Interviewer: One aspartate stands out on this target, an acidic residue in a loop that several binder side chains reach at once. The target is the large ribosomal RNA subunit accumulation protein YceD from Clostridiaceae, and the binder is a 76-residue helical miniprotein. Here are the chains.
Target: MKVNIREVIAGQKNKINIEAKEEIKDIGYFGDDVAFITPVTLKAEILKVDNEIFISGTVEGIVEFHCARCLKRFQREIKERVYAQFGTGRMDDEEMEDSYPVVDEMIDISEIIRNTLIASLPMKVVCDENCKGLCSVCGRDLNVEMCNCKIEEIDPRLAKLKDLLQQG
Starting binder: QEEIEELREILEQMEEAADSGDLQQIKYLARQFRIAFRFIRAKMRADGDEDEEEEEELEELYERMQKLFREAMANQ

Backbone model:
Amino acid sequence: MKVNIREVIAGQKNKINIEAKEEIKDIGYFGDDVAFITPVTLKAEILKVDNEIFISGTVEGIVEFHCARCLKRFQREIKERVYAQFGTGRMDDEEMEDSYPVVDEMIDISEIIRNTLIASLPMKVVCDENCKGLCSVCGRDLNVEMCNCKIEEIDPRLAKLKDLLQQG
Amino acid sequence: QEEIEELREILEQMEEAADSGDLQQIKYLARQFRIAFRFIRAKMRADGDEDEEEEEELEELYERMQKLFREAMANQ
């Protein structure tokens, strides 16, 4: 989705308000285990301040994850503050690195939304901090049942250390 | 003032990300901080509403952000 900001660039308005909705099907690397239940919404102001152009706003949506430990599906609301700056001819190197491009007086809101989401969503998410996960032997959900699977040693690294000390 | 509080919130999030070692999150938050800082400073100057105490607080927060960022990157 692209937004024309000519009125802000030309100084006819110092501020415009936008609300953009984007249906996210694929966030690339991060998004293969992530499904958006609703379109993601950006509510923001585009401001010209002292010849600089900024977005200040919030990105919101509902996302379905698979728990990294037990693989169950669960939902989380995301709500992320976003600040973005747009390139002009009066920027130092750091500002240019931080800025989004303006092309034909247009800005790409979709790029801002995607970059915010990619940076804010974790690669692995658990349904609960205390999630016990699945048994590595039988695959049972240890949050709701127990299994009789046994691990011959508590920690393979300790098993290796014992071998070294004993063989000496 | 609300805007300065948002800088404090970003910095708190950076501290949490540093504790967990999430370097990608630290880089993102540092960028958000820099842009928010520039926005707030530009707005204060444009409104003619500059306050030495707020300016000093902004600079202090920026220095804290930079220190945190450098320390996190040095632990690579």
């Amino acid at each position: 989705m692209k937004v024309n900001i000519r009125e802000v660039i030309a100084g006819q308005k110092n501020k415009i308000n936008i609300e953009a909705k984007e249906e996210i099907k694929d966030i690339g690397y991060f998004g293969d285990d992530v499904a958006f239940i609703t379109p993601v919404t950006l509510k923001a102001e585009i401001l010209k301040v002292d010849n600089e152009i900024f977005i200040s706003g919030t990105v919101e949506g509902i996302v379905e994850f698979h728990c990294a430990r037990c693989l169950k599906r669960f939902q989380r609301e995301i709500k992320e503050r976003v600040y973005a700056q747009f390139g002009t001819g009066r920027m130092d190197d750091e500002e240019m690195e931080d800025s989004y491009p303006v092309v034909d007086e247009m800005i790409d809101i979709s790029e801002i939304i995607r970059n915010t989401l990619i940076a804010s969503l974790p690669m692995k998410v658990v349904c609960d901090e205390n999630c016990k996960g699945l048994c590595s032997v039988c695959g049972r959900d240890l949050n709701v049942e127990m299994c009789n699977c046994k691990i011959e040693e508590i920690d393979p690294r300790l098993a290796k250390l014992k071998d070294l000390l004993q063989q000496g | 003032q609300e805007e300065i509080e948002e800088l404090r919130e970003i910095l708190e999030q950076m501290e949490e990300a540093a504790d967990s070692g999430d370097l990608q999150q630290i880089k993102y938050l540092a960028r958000q901080f820099r842009i928010a800082f520039r926005f707030i400073r530009a707005k204060m100057r444009a409104d003619g509403d500059e306050d030495e105490e707020e300016e000093e607080e902004l600079e202090e927060l920026y220095e804290r952000m930079q220190k945190l960022f450098r320390e996190a990157m040095a632990n690579q």
Which residue is it, and what meets it?

Designer: It is D98 of the target. In the starting model, four residues on the binder's second helix touch it: R31, R34, I35 and R38. R34 and R38 also form salt bridges with the target's E94, on a neighbouring helix. Further along, I35 and F39 cover a strand surface that includes the target's F54. All of this, structures and binding effects alike, is calculated, not measured. A round's mutations join the baseline only if predicted binding improves.

Interviewer: First round, Q32A/F39W, both on helix 2. Keep or toss, binding-wise?

Designer: Toss; predicted binding worsens. Q32's side chain hydrogen-bonds to the backbone of the target's Y83, while A32 only grazes that residue. F39 packs on the target's L47, V49 and F54, and W39 loses V49. Alanine has no polar group to replace the hydrogen bond, which probably contributes, but the two changes can't be separated.

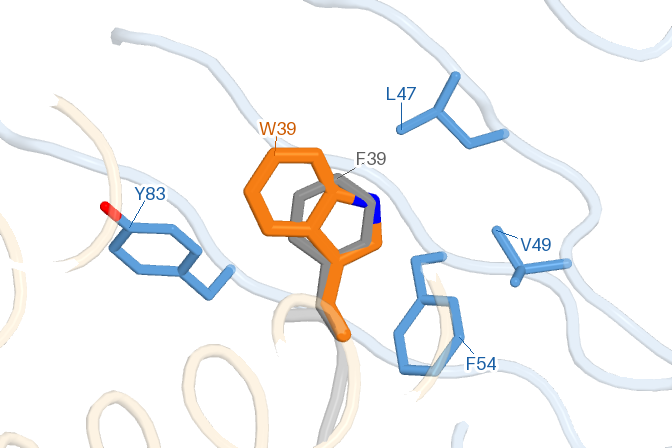
F39W with the target's L47, V49, F54 and Y83; the old side chain is gray, the new one orange and the target's residues blue. Dashes in these pictures mark polar contacts in a single prediction; the text follows the consensus of the predictions, so the two can differ.

Interviewer: Q25R/I35M, again on helix 2. How does predicted affinity change?

Designer: It falls. R25 finds no steady partner, where Q25 just grazed the target's A119 and S120. I35 packs on the target's F54, Y83, A84, Q85 and D98, and M35 keeps only Y83, A84 and D98. Nearby, R31 loses its hydrogen bond to D98's backbone. Methionine's flexible chain may fill this surface less well than isoleucine.

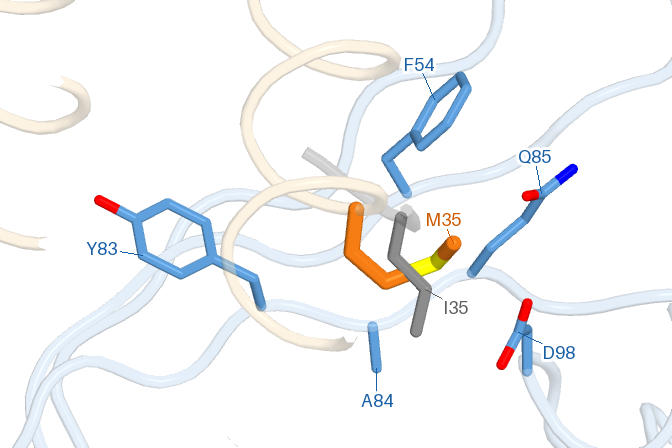
I35M with the target's F54, Y83, A84, Q85 and D98.

Interviewer: R45Q/Y62A takes one residue near the end of helix 2 and one on helix 3. Is the interaction likely to be reinforced?

Designer: No, it is likely undermined. R45 forms a salt bridge with the target's D50, and Q45 makes no steady contact. Y62 only brushes the target's E94, and A62 loses even that. The likelier cost is the salt bridge, since glutamine carries no charge, though the round doesn't isolate it.

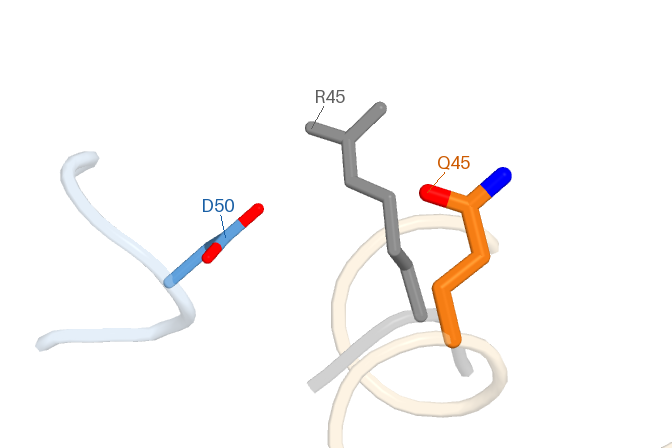
R45Q with the target's D50.

Interviewer: Q32W/R34Y puts two aromatics on helix 2. Keep or toss?

Designer: Toss; predicted binding drops sharply. Q32 gives up its hydrogen bond to Y83's backbone, and R34 its salt bridges with the target's E94 and D98. The model doesn't settle on a trustworthy arrangement, so any new contacts can't be read. One plausible factor is that tyrosine can't supply the positive charge R34 brings to those acids.

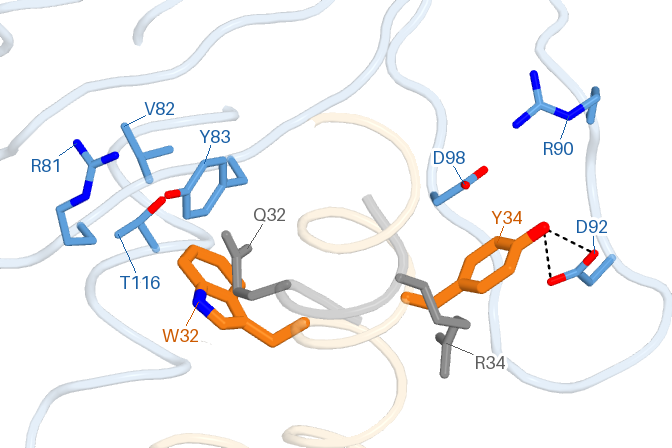
Q32W and R34Y with the target's R81, V82, Y83, R90, D92, D98 and T116.

Interviewer: R34K/R38N keeps a positive charge at 34 but not at 38. What happens to predicted affinity?

Designer: It falls a long way. K34 pairs with the target's D93 instead of E94 and D98. R38 had salt bridges with E94, E95 and D98, a hydrogen bond to Q85 and packing on F54 and E95; N38 holds nothing steady. The whole pose shifts too. Asparagine is short and neutral, so it probably can't stand in for that arginine.

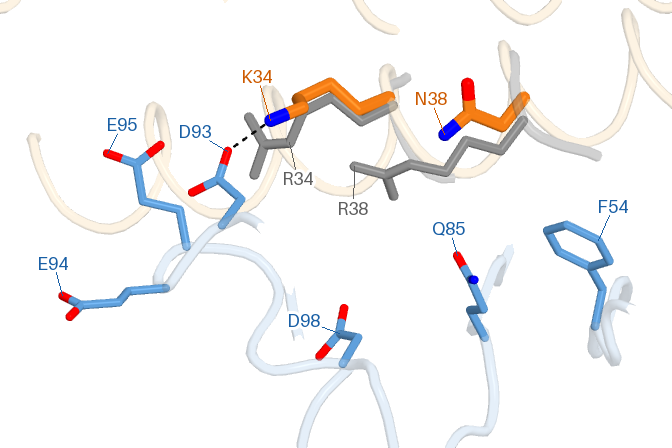
R34K and R38N with the target's F54, Q85, D93, E94, E95 and D98.

Interviewer: R34M/R38D, at the same two positions. Is the interaction likely reinforced?

Designer: No, it is likely badly undermined. Both arginines that pair with the target's E94 and D98 are gone, and no dependable pose replaces the old one. Methionine is neutral, and aspartate puts a negative charge beside a negative patch, so repulsion is a reasonable inference.

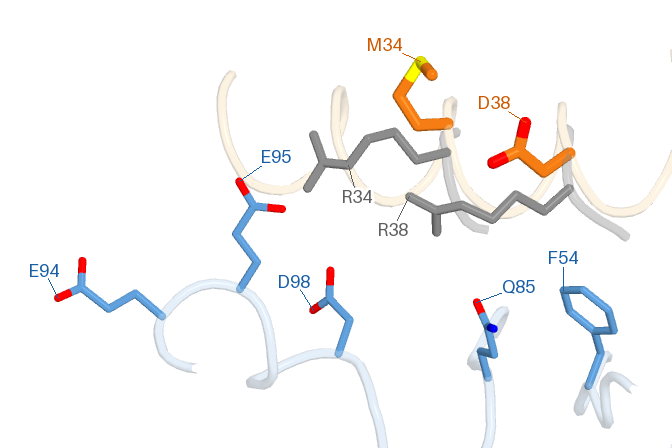
R34M and R38D with the target's F54, Q85, E94, E95 and D98.

Interviewer: Q32N/I35F is a milder pair: a shorter amide and a larger hydrophobic residue. Keep or toss?

Designer: Toss; binding is predicted to worsen, though not drastically. N32 only skims the target's R81 and Y83, without Q32's hydrogen bond. F35 still packs on Y83, A84 and D98 but leaves F54 and Q85. The unchanged R34 also loses its salt bridges with E94 and D98. Perhaps the bulkier ring disturbs its surroundings, but the contacts can't assign the blame.

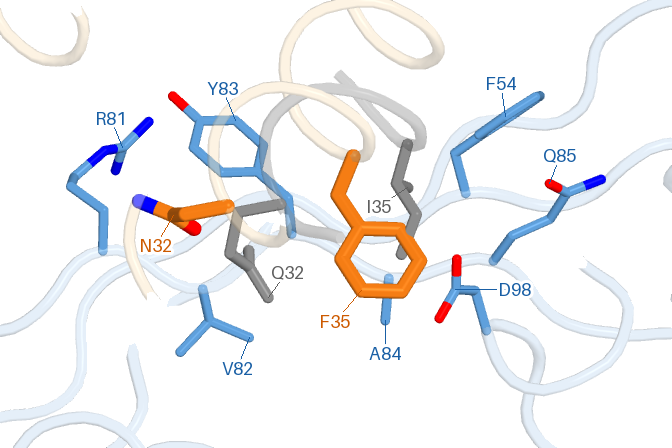
Q32N and I35F with the target's F54, R81, V82, Y83, A84, Q85 and D98.

Interviewer: R38N/A42I. How does that move predicted affinity?

Designer: Sharply down. In the baseline, R38 bridges the target's acids and A42 packs on V49. The variant has no reliable pose, so N38 and I42 can't be given contacts. Losing R38's charge is a likely part of it; whether isoleucine fits at 42 stays open.

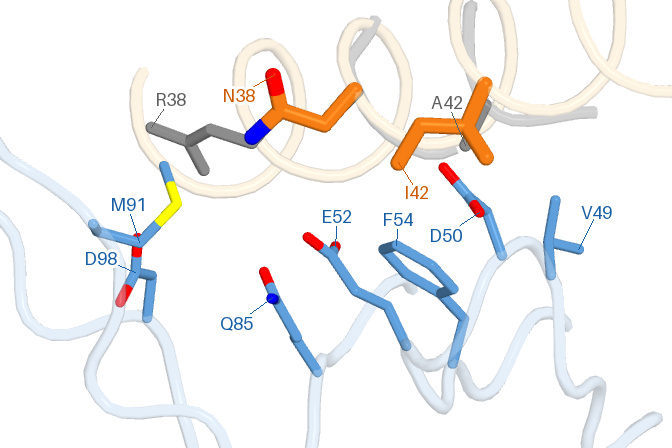
R38N and A42I with the target's V49, D50, E52, F54, Q85, M91 and D98.

Interviewer: R34M/I35H changes two neighbours. Is the interaction likely to be reinforced?

Designer: No, it is likely much weakened. M34 makes no steady contact where R34 paired with the target's E94 and D98. H35 keeps Y83 and D98 but drops F54, A84 and Q85. The pose moves, and Q32 loses its hydrogen bond to Y83's backbone. F39 gains packing on I55 and S56, which evidently doesn't compensate. Histidine is more polar than isoleucine, so it may suit F54 poorly.

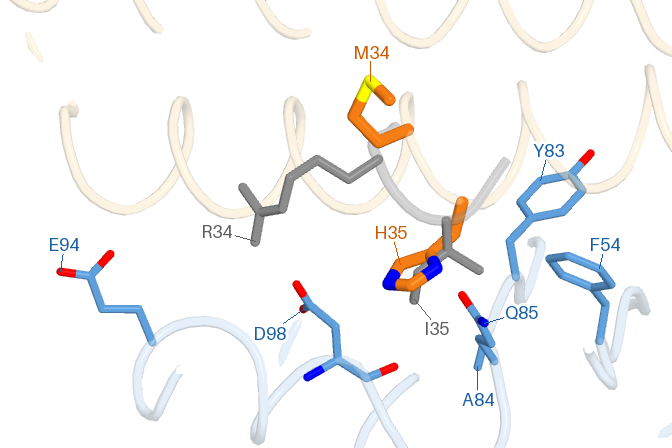
R34M and I35H with the target's F54, Y83, A84, Q85, E94 and D98.

Interviewer: R31Y/R38N. Keep or toss?

Designer: Toss; predicted binding is far worse. Y31 keeps what R31 had, a hydrogen bond to D98's backbone and packing on D98. N38 retains only packing on the target's F54, with no salt bridges. R34 also loses E94, though it still reaches D98. The contacts therefore point towards position 38, where the positive charge is missing, without proving that Y31 is harmless.

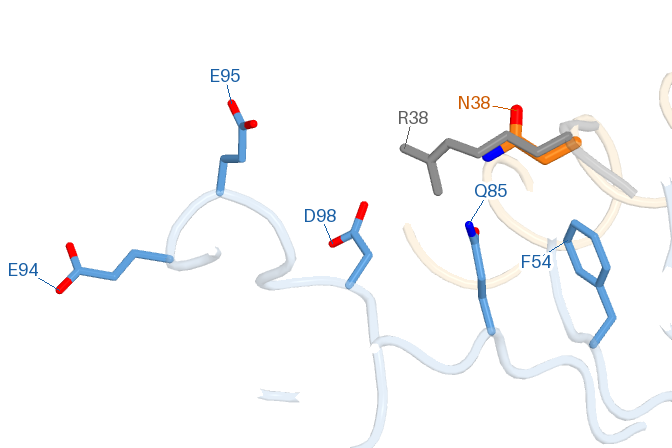
R38N with the target's F54, Q85, E94, E95 and D98.

Interviewer: F39E/A46K brings two charges to the far half of helix 2. What is the effect on predicted affinity?

Designer: A large fall. F39 sits on the target's L47, V49 and F54, while A46 only grazes V49. With E39 and K46 no credible pose emerges. A charged glutamate is probably a poor match for that hydrophobic surface; K46's share is unknown.

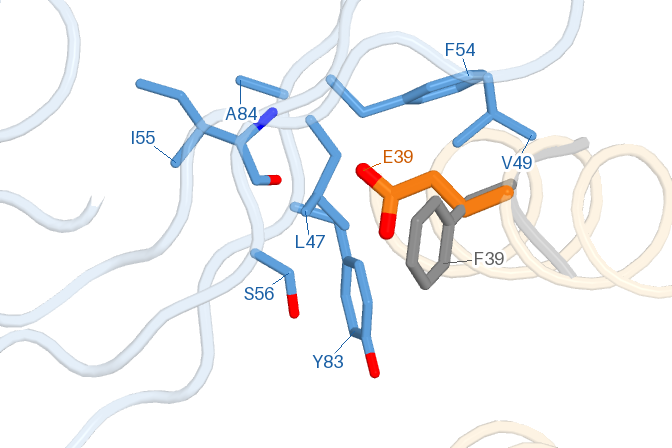
F39E laid onto the earlier design's pose, with the target's L47, V49, F54, I55, S56, Y83 and A84.

Interviewer: R38Y/Y62V. Is the interaction likely reinforced?

Designer: No, it is likely undermined, and heavily. The baseline's R38 pairs with the target's E94, E95 and D98, and Y62 merely brushes E94. The variant's pose is too uncertain to read. Tyrosine is large but uncharged, so it probably can't satisfy those acids.

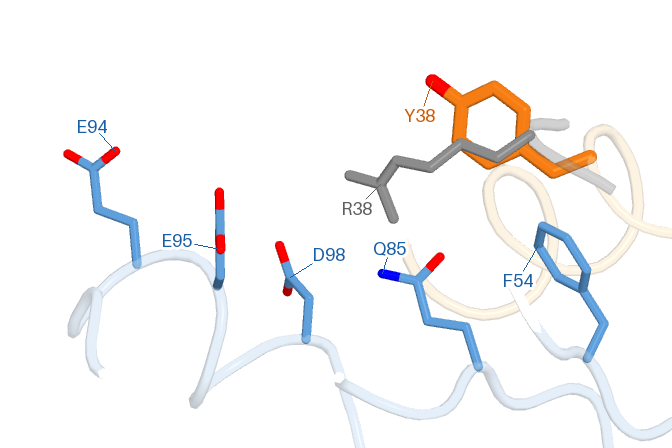
R38Y with the target's F54, Q85, E94, E95 and D98.

Interviewer: R34N/A42G makes two side chains smaller. Keep or toss?

Designer: Toss; predicted binding worsens. N34 makes no steady contact, so the pairing with the target's E94 and D98 is lost. G42 just skims V49, where A42 packs. R38, though unchanged, drops its salt bridge with E94. Asparagine's lack of charge is a likely factor, but glycine may contribute too.

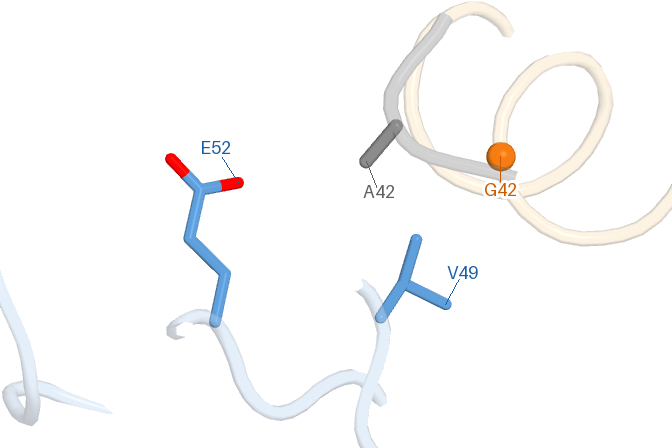
A42G with the target's V49 and E52.

Interviewer: Q24Y/Y28W, near the start of helix 2. Describe the change in predicted affinity.

Designer: It rises. Q24 touches nothing steadily, whereas Y24 packs on the target's I118 and A119. Y28 packs on A119 alone, and W28 adds N115 and T116. The larger aromatic surface probably helps, though the two can't be credited separately. Both mutations enter the baseline.

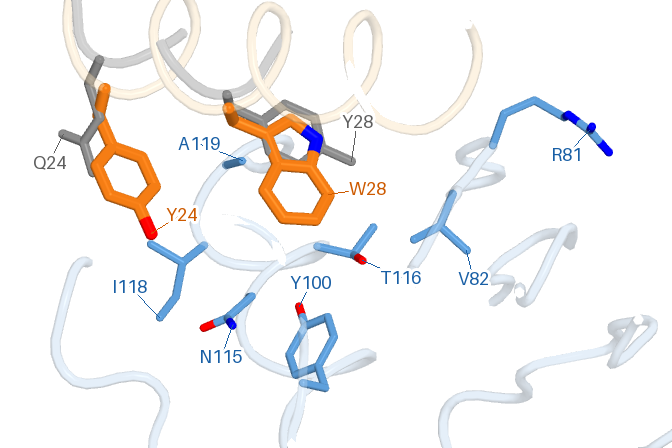
Q24Y and Y28W with the target's R81, V82, Y100, N115, T116, I118 and A119.

Interviewer: On that new baseline, E6Y/R34Q reaches over to helix 1. Is the interaction likely reinforced?

Designer: No, it is likely strongly undermined. E6 has a salt bridge with the target's R81 and a hydrogen bond to Y83; Y6 only packs on the two. Q34 holds nothing steady. The pose shifts, and Y24 and W28 each lose a contact. New salt bridges from R31, R38 and K43 don't rescue it. Both replacements are neutral, so lost charge pairing is the simplest reading.

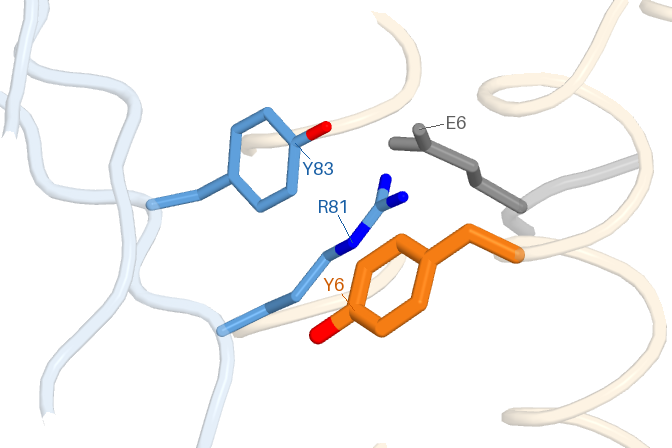
E6Y with the target's R81 and Y83.

Interviewer: R38Y/A42R. Keep or toss?

Designer: Toss; binding is predicted to be far worse. The baseline's R38 pairs with the target's E94 and D98, and A42 packs on V49. No pose can be trusted for Y38 and R42. The loss of charge at 38 may again matter, and a long arginine may crowd the spot where alanine fits.

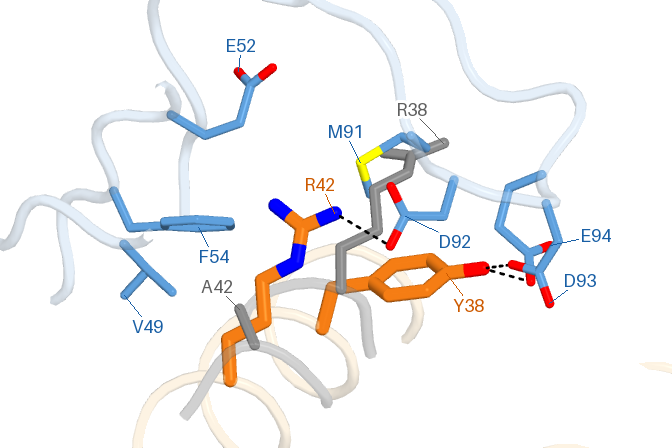
R38Y and A42R with the target's V49, E52, F54, M91, D92, D93 and E94.

Interviewer: D22N/Q25R, in the loop before helix 2 and on its first turns. What happens to predicted affinity?

Designer: It rises. D22 has no steady contact, and N22 packs on the target's M123. Q25 only brushes A119, but R25 forms a salt bridge with E80 and a hydrogen bond to A119's backbone. Opposite charges at 25 and E80 probably help, although N22 may share the credit. Both mutations join the baseline.

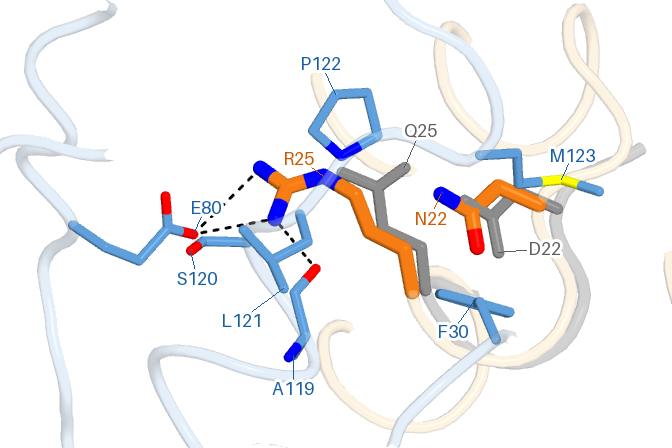
D22N and Q25R with the target's F30, E80, A119, S120, L121, P122 and M123.

Interviewer: Which design stands as the overall best?

Designer: The current baseline, carrying D22N, Q24Y, Q25R and Y28W. Its predicted binding is far better than the starting design's.
Final binder: QEEIEELREILEQMEEAADSGNLYRIKWLARQFRIAFRFIRAKMRADGDEDEEEEEELEELYERMQKLFREAMANQ

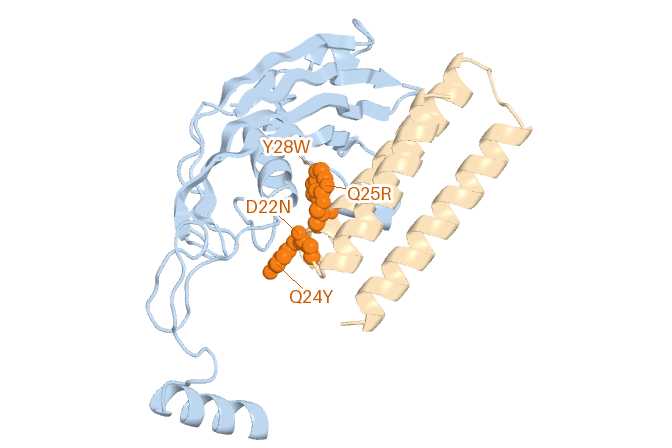
The whole final complex, with the target pale blue, the binder pale orange and the side chains that differ from the start shown as orange spheres.

Interviewer: So what does this target want from a binder?

Designer: The predictions favor arginine at 34 and 38, facing the target's E94 and D98. Every replacement tried at either position scores worse, including lysine at 34, though always alongside another mutation. Neutral or negative residues at 38 look especially risky.

Between those arginines and beyond them, the predictions favor hydrophobic residues: isoleucine at 35 and phenylalanine at 39, against F54 and its neighbours. Methionine, phenylalanine and histidine at 35 all lose contact with F54. At 42, small alanine is the safest choice so far; glycine, isoleucine and arginine each appear only in losing pairs.

Polar partners matter at the edges. The models favor glutamine at 32 for Y83's backbone, glutamate at 6 for R81 and, more tentatively, arginine at 45 for D50.

The start of helix 2 has room to improve. Tryptophan at 28 covers T116 and A119, and arginine at 25 reaches E80. Yet Q25R also appears in a losing pair, with I35M and before W28 was present, and there it found no steady contact, so its value may depend on context. Y24 came in with W28 but has no listed contact in the final model, so its own contribution remains unclear.

What to avoid, on these predictions, is removing positive charge opposite the acidic patch, or putting charge where F39 meets the hydrophobic strands.